# Mutational analysis of a nanobody designed against a bacterial mRNA interferase

Target, a bacterial mRNA interferase: MQKHSKSYPKRGEIFIADLDPGFGREMRKKRPILVISNNTLNKNSNTLIMVPFSSIVPEFMGPNIVDIENEGLDKRSAIIVDQIRSVDKGRLINKVGNLTSYKLFEVEDALKIVLGLESLV

Starting nanobody: EVQLVESGGGLVQAGESLRLSCAASGSIASAFLAGWYRQPPGKQREGVAAIRRDDETVYAESVKGRFAISKANAKNTVYLQMNSLRPEDTAVYYCKVLTPYGHYWGQGTQVTVSS

Here is the predicted structure of the unmutated complex.
Amino acid sequence: MQKHSKSYPKRGEIFIADLDPGFGREMRKKRPILVISNNTLNKNSNTLIMVPFSSIVPEFMGPNIVDIENEGLDKRSAIIVDQIRSVDKGRLINKVGNLTSYKLFEVEDALKIVLGLESLV
Amino acid sequence: EVQLVESGGGLVQAGESLRLSCAASGSIASAFLAGWYRQPPGKQREGVAAIRRDDETVYAESVKGRFAISKANAKNTVYLQMNSLRPEDTAVYYCKVLTPYGHYWGQGTQVTVSS
């Protein structure tokens, strides 16, 4: 399938993506993912950076988990930010929504924590 | 471990203002993000406003221009100033913080806006 140069996945968009194959504890299968890379990268590269959703929402939520309730999805889920990954755009199947600005704030700050970026402010 | 207690809720008429406070038992200076959610009757909880350590803020579209979030680190308190209240703002309002140790929620305070 050929894509136009002006049409590209944007930061904050949610896609169904095929994450197979994976290795070890990596998240696999077709599942929703959040595009978190900046739009310059998203426009100009064959890859993008994403964080995956899980339909398994733990009772205790560490700083790596962002709870998602019906933000354009049919069921409750969570974003697992420590499963951040670079993926080829070819893994994307279809767009299913956009994350709200509020939840994107939460994902960004969860990423700062898991990536150890807190001291840069 | 952080414990959060909301206060300042109540019954008001449309067009009036309320100020919510969220007092933290631990230091909020370690919080990456502090904010407010609300749960309207029969609906899911939704984000309202959040403030970062560097004072950058975000607001839900439905409250922009009417609500203002702030914090006083010396008092370990997060505030939500709610102006021009509408009946659709009726909800239980919850304080939430994100720290390196996890997510912490308050117990909630009821805000009821009558027409």
């Amino acid at each position: 399938m050929q894509k136009h140069s002006k049409s590209y996945p944007k930061r904050g968009e949610i896609f169904i993506a095929d994450l197979d194959p994976g290795f070890g504890r990596e998240m696999r299968k077709k599942r929703p993912i959040l595009v978190i890379s900046n739009n310059t990268l998203n426009k100009n590269s064959n890859t993008l950076i994403m964080v995956p959703f899980s339909s398994i929402v733990p009772e205790f939520m560490g700083p790596n988990i962002v709870d998602i309730e019906n933000e354009g999805l049919d069921k409750r889920s969570a974003i697992i930010v420590d499963q951040i990954r670079s993926v080829d755009k070819g893994r994307l199947i279809n767009k299913v929504g956009n994350l709200t600005s509020y939840k994107l704030f939460e994902v960004e700050d969860a990423l700062k924590i898991v990536l150890g970026l807190e001291s840069l402010v | 471990e952080v414990q959060l207690v909301e206060s300042g809720g109540g019954l008001v008429q449309a067009g009036e203002s309320l100020r919510l406070s969220c007092a933290a038992s631990g230091s909020i200076a370690s919080a990456f993000l502090a904010g407010w959610y609300r749960q309207p009757p029969g609906k899911q909880r939704e984000g309202v406003a959040a403030i970062r350590r560097d004072d950058e803020t975000v607001y839900a579209e439905s409250v922009k221009g009417r609500f203002a979030i702030s914090k006083a680190n010396a008092k370990n308190t997060v505030y939500l100033q709610m102006n021009s209240l509408r009946p659709e703002d009726t909800a239980v309002y919850y304080c939430k913080v994100l720290t390196p140790y996890g997510h912490y929620w308050g117990q909630g305070t009821q805000v009821t806006v009558s027409s």

The site comprised a target helix spanning S101 to I113 and a neighboring stretch of loop and strand from F60 to N70. The helix presented aromatic Y102 and F105, acidic E106, E108 and D109, basic K103 and K112, and aliphatic A110 and I113. All three nanobody CDRs contacted the site, as did framework residues W36, Y37 and Q44.

Nothing was assayed: all structures and effects on binding were model predictions. Residues are numbered sequentially along each chain, not by an antibody scheme. Each nanobody mutant was built on and compared with the template, the best design up to that point.

## 1. A31I

A31 in CDR1 had no steady contact with the target. The calculation favored isoleucine, and the mutant became the template. I31 made no steady contact either, so the gain had no evident source at the interface.

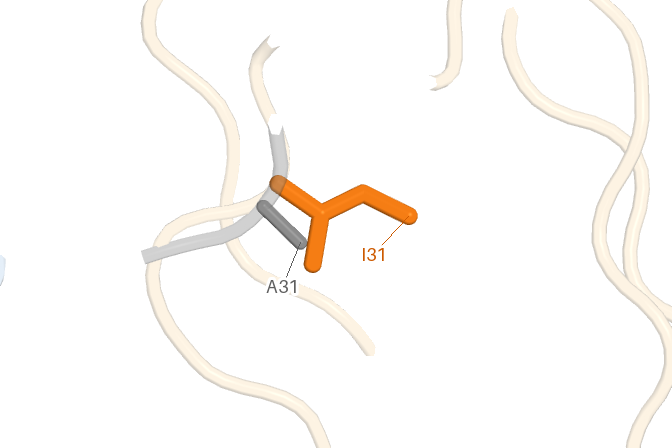
A31I, with no target residue near enough to draw; close-ups show old side chains in gray, new ones in orange and target residues in blue. Only one of the repeated predictions is pictured each time, with dashes for its possible hydrogen bonds; the text follows the consensus of the predictions, so the two can differ.

## 2. V58H

V58 in CDR2 rested against target S101, Y102 and F105. Histidine was disfavored, although it kept these neighbors and hydrogen-bonded to target S101 and the Y102 backbone. Burying a larger, polar ring may have cost more than the bonds returned.

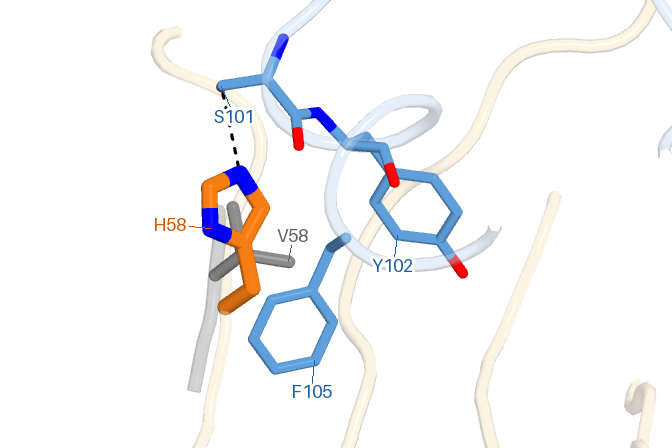
V58H beside target S101, Y102 and F105.

## 3. R52H and P100M

R52 in CDR2 lay against target F105 and formed salt bridges with E108 and D109, while P100 in CDR3 grazed target P63 and I113. The pair was strongly disfavored, and the nanobody could not be placed reliably. Loss of the salt bridges is a plausible cause, but neither mutation was tested alone.

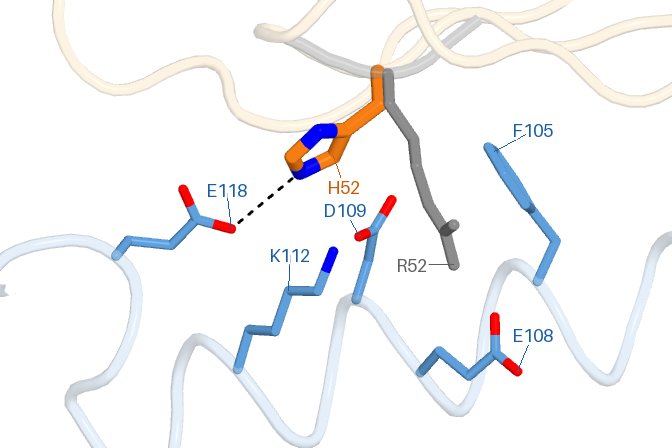
R52H with target F105, E108, D109 and K112.

## 4. L33Y, E56M and Y101N

L33 in CDR1 contacted target F105, E106 and D109. E56 in CDR2 also met target F105, and Y101 in CDR3 brushed target F60 and P63. The calculation disfavored the combination. Y33 kept the leucine's partners, but M56 only skimmed target F105, N101 skimmed target P63, and nanobody L98 lost target A110. Looser packing may have contributed.

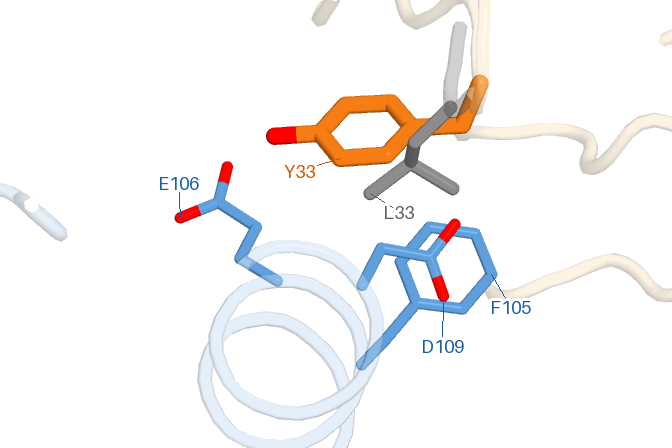
L33Y against target F105, E106 and D109.

## 5. I28T and D55G

Neither I28 in CDR1 nor D55 in CDR2 touched the target consistently. This mutant was favored, and both mutations were carried forward. The new residues also lacked steady contacts, suggesting an indirect effect, perhaps on loop conformation.

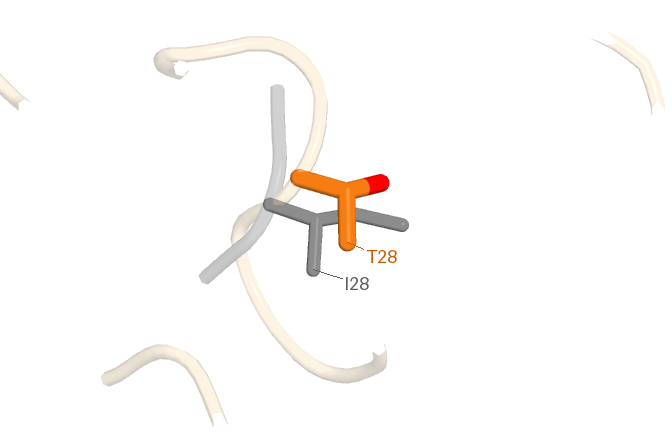
I28T, with no target residue within drawing range.

## 6. F32Y

In the template, F32 in CDR1 lay against target I113 and E118. The calculation was essentially indifferent to tyrosine, and the template was retained. Y32 contacted target K112 and I113, so either ring appeared able to cover this end of the helix.

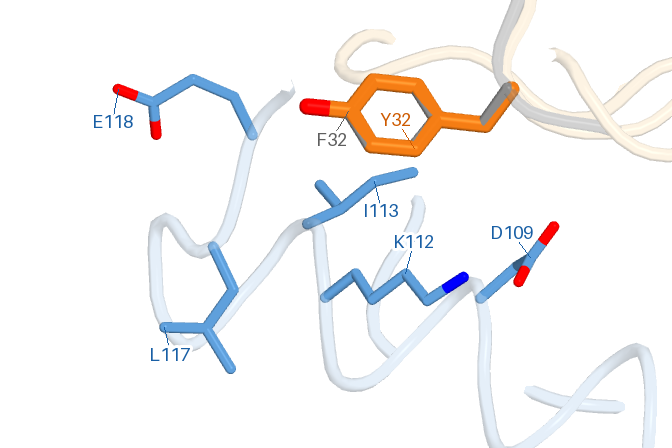
F32Y near target K112, I113 and E118.

## 7. F32T and L33Y

F32 touched target I113 and E118, and L33 touched target F105, E106 and D109. Replacing both was disfavored. The new residues kept those partners, and Y33 added a hydrogen bond to target E106, but nanobody E56 lost target F105. The contacts did not clearly explain the result.

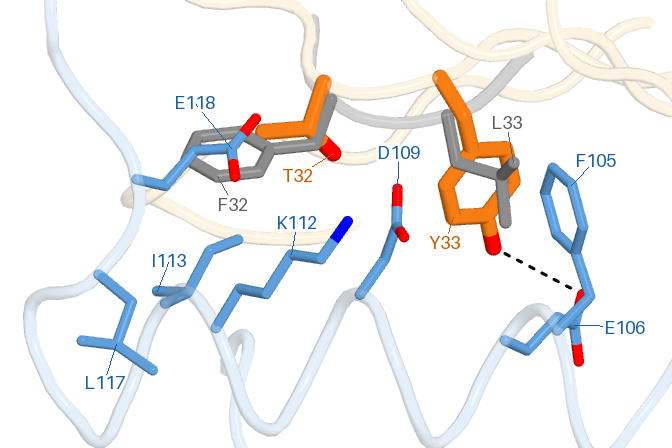
F32T and L33Y with target F105, E106, D109, I113 and E118.

## 8. L33Y and P100I

L33 sat on target F105, E106 and D109, whereas P100 made only glancing contact with target P63 and I113. The mutant came out about level with the template and was not adopted. Y33 held the same partners, and I100 reached target L120. Contacts lost between nanobody Y37 and target K103, and between nanobody E56 and target F105, may have offset the added packing.

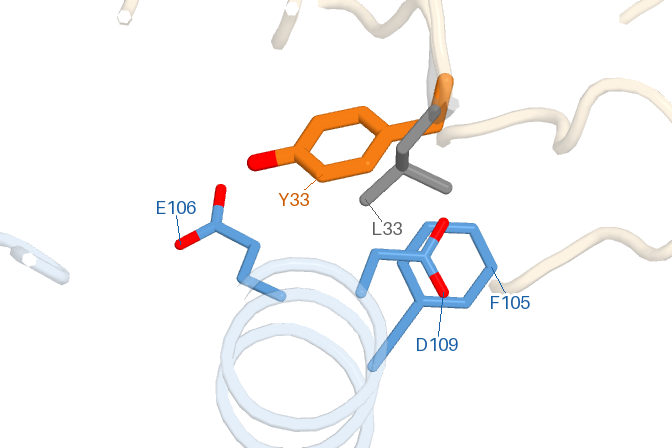
L33Y beside target F105, E106 and D109.

## 9. T28I, F32Y and Y101Q

T28 had no steady partner, F32 met target I113 and E118, and Y101 grazed target P63. The calculation disfavored this set. I28 remained uninvolved, Y32 added target K112, and Q101 brushed target F60 and P63. Because F32Y alone had been neutral, the reversion at 28 or the loss of the ring at 101 seemed likelier causes.

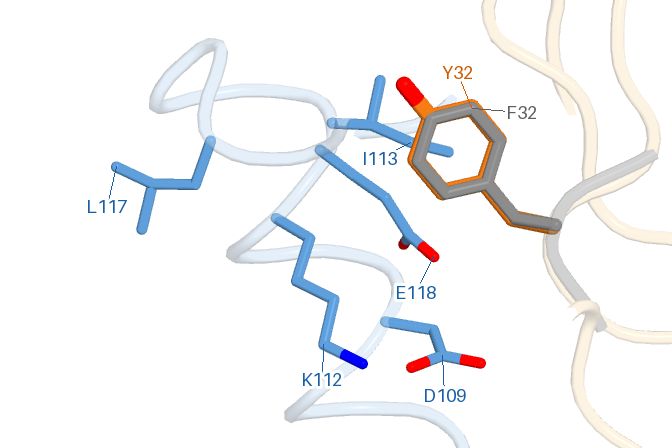
F32Y with target K112, I113 and E118.

## 10. F32Y, A34T and P100A

F32 contacted target I113 and E118, A34 in CDR1 had no steady contact, and P100 lightly touched target P63 and I113. The triple mutant was favored and became the template. Y32 retained only target I113, T34 made no steady contact, and A100 kept the proline's light contacts. With no new interaction to explain the gain, altered loop shape or flexibility was one possibility.

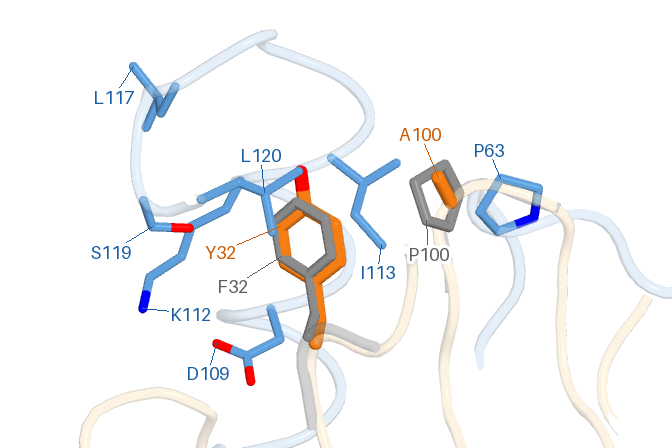
F32Y and P100A near target P63, K112, I113 and L120.

## 11. E56G, V58E and A100L

E56 leaned on target F105, V58 on target S101, Y102 and F105, and A100 faintly on target P63 and I113. Together the mutations were disfavored. E58 hydrogen-bonded to target S101 but lost Y102, G56 scarcely reached target F105, and L100 met target L120. Reduced cover of the two target aromatics probably outweighed the additions.

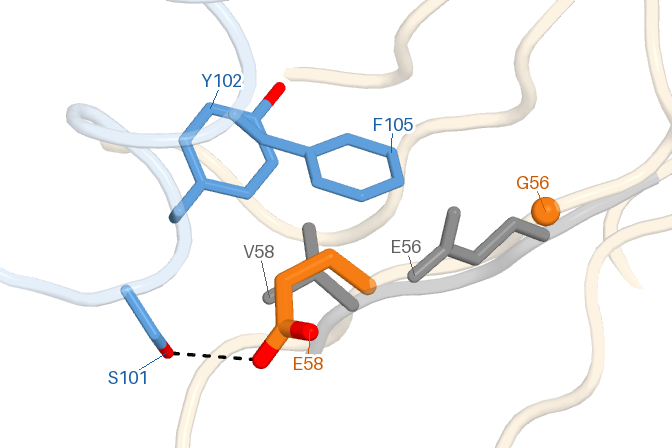
E56G and V58E with target S101, Y102 and F105.

## 12. L33Y and L98V

L33 contacted target F105, E106 and D109, while L98 in CDR3 nestled among target P63, D109, A110 and I113. The calculation disfavored this pair by a wide margin. Y33 preserved its position's contacts, but V98 retained only a faint touch on target I113. L33Y had appeared in milder outcomes, so the shorter reach of valine was the likelier main cause.

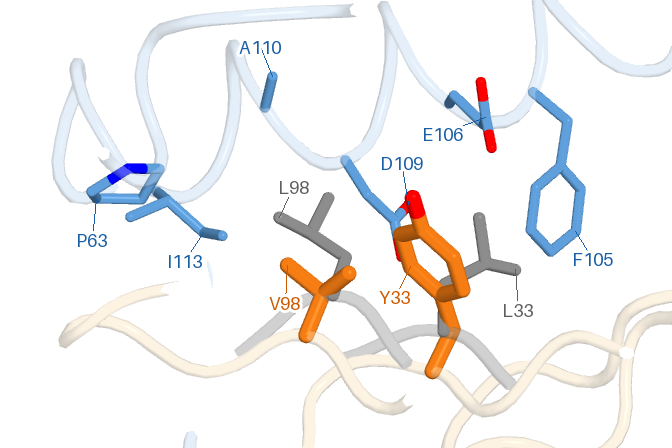
L33Y and L98V among target P63, F105, E106, D109, A110 and I113.

## 13. G102R

G102 in CDR3 skirted target M61, G62 and P63. Arginine was disfavored, despite gaining contact with target F60. Glycine may permit a backbone shape, or a close approach to the target loop, that a side chain hinders.

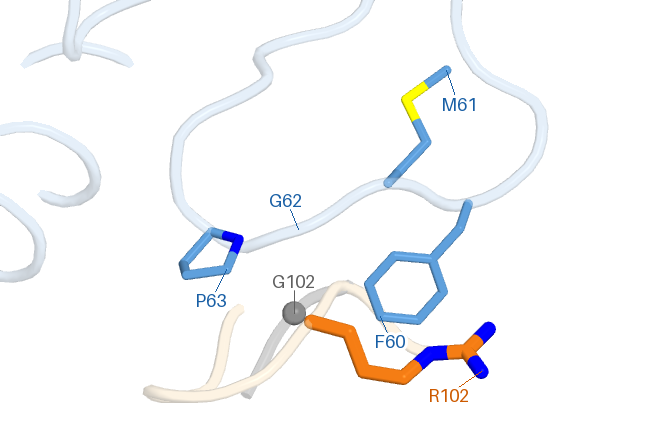
G102R beside target F60, M61, G62 and P63.

## 14. V58I, G102T and H103Y

V58 touched target S101, Y102 and F105, and G102 skirted the target loop. H103 in CDR3 lay on target M61 and hydrogen-bonded to the G62 and I65 backbones. This combination was disfavored. I58 kept its neighbors, and T102 gained target F60 and a bond to the M61 backbone. Y103 kept the bond to target I65 but lost that to G62, and nanobody L98 lost target A110, suggesting that CDR3 had shifted.

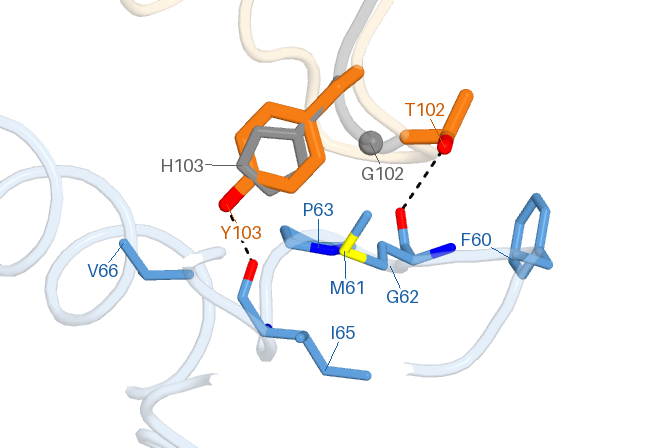
G102T and H103Y with target F60, M61, G62 and I65.

## 15. Y32T, K96L and L98S

Y32 touched target I113, K96 in CDR3 formed a salt bridge with target E106, and L98 spanned target P63, D109, A110 and I113. The mutant was heavily disfavored. Although T32 gained contacts, including a hydrogen bond to target D109, L96 and S98 hardly reached the helix. The K96 salt bridge disappeared, as did that from nanobody R52 to target D109. Lost charge pairing and lost hydrophobic packing probably both mattered.

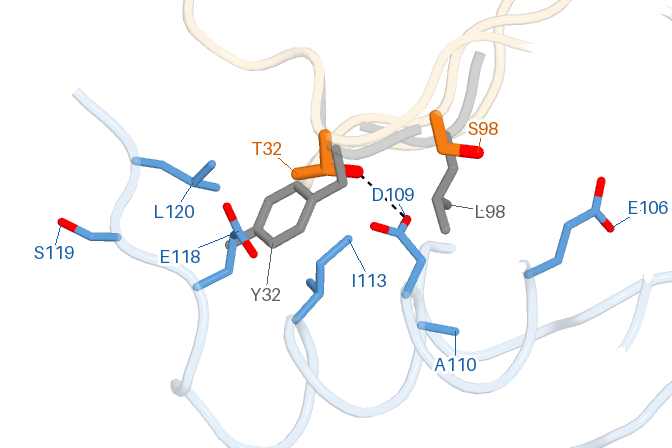
Y32T and L98S near target E106, D109, A110 and I113.

## 16. A50W

A50 in CDR2 sat against target Y102. The calculation disfavored tryptophan. W50 reached target E106 as well, but the backbone hydrogen bond from nanobody W36 to target Y102 was lost. The bulky indole may have pushed that tyrosine out of position.

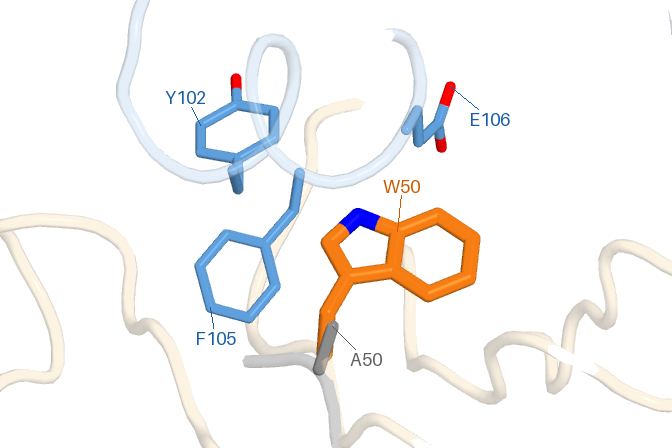
A50W against target Y102, F105 and E106.

## 17. I31A, Y32F and A100P

I31 had no steady contact, Y32 touched target I113, and A100 grazed target P63 and I113. Restoring the three starting residues was disfavored. A31 remained without a partner, while F32 added target K112 and E118 and P100 met target L120. The result agreed with mutants 1 and 10, though the contacts did not explain it.

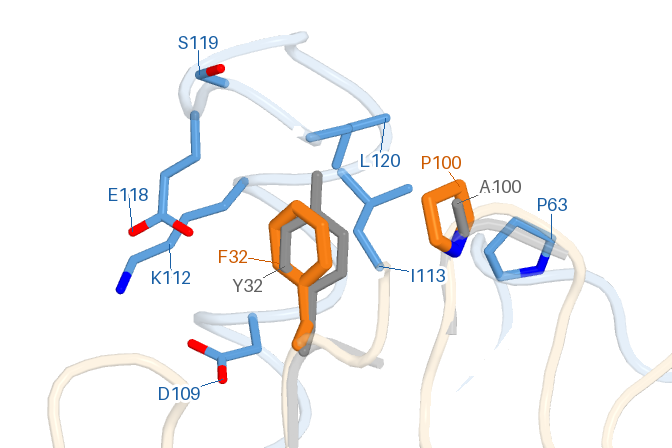
Y32F and A100P with target P63, K112, I113, E118 and L120.

## 18. Y32V, R52P and L98F

Y32 met target I113, R52 paired with target E108 and D109, and L98 lay between target P63 and the helix. The calculation strongly disfavored the mutant and gave no dependable binding geometry. Proline removed a charge and may have distorted CDR2, and phenylalanine may have crowded the leucine's niche, but the effects could not be separated.

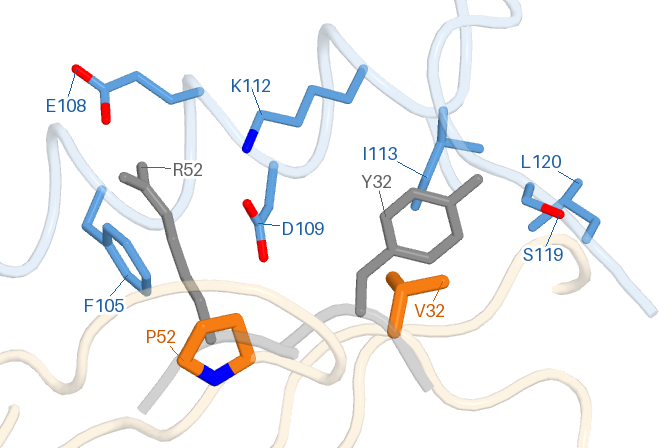
Y32V and R52P near target F105, E108, D109 and I113.

## Final design and preferences of the target

The best design overall was mutant 10: EVQLVESGGGLVQAGESLRLSCAASGSTASIYLTGWYRQPPGKQREGVAAIRRDGETVYAESVKGRFAISKANAKNTVYLQMNSLRPEDTAVYYCKVLTAYGHYWGQGTQVTVSS

It carried I28T, A31I, F32Y, A34T, D55G and P100A and was strongly favored over the starting nanobody, with moderate confidence in the predicted interface. Four of these positions had no steady target contact, and only A31I was favored in isolation.

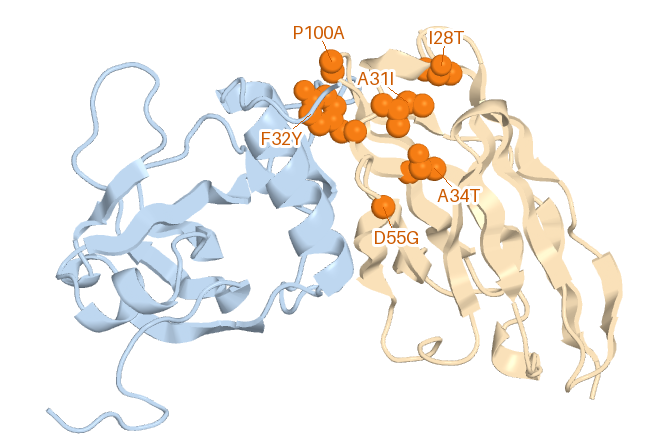
The final complex, with the target in pale blue, the nanobody in pale orange and side chains that differ from the start as orange spheres.

The predictions favored preserving the central contacts and varying their surroundings. The target's acidic helix face was best matched by positive side chains, with nanobody R52 opposite target E108 and D109 and nanobody K96 opposite target E106. Its aromatic Y102 and F105 were best covered by compact nonpolar residues, nanobody L33, A50 and V58, with E56 alongside. Leucine at nanobody position 98 spanned the gap from target P63 to A110 and I113. Hydrogen bonds from nanobody W36, Y37 and Q44, which were never mutated, and from H103 completed the modelled interface.

The predictions argued most against replacing nanobody R52 or L98: every strongly disfavored mutant changed at least one, though always with other mutations. They also argued against bulk at nanobody position 50, larger or polar residues at 58, and replacing glycine at 102, while tyrosine at 33 never appeared in a favored mutant. Extra hydrogen bonds or peripheral contacts were not enough to improve predicted binding.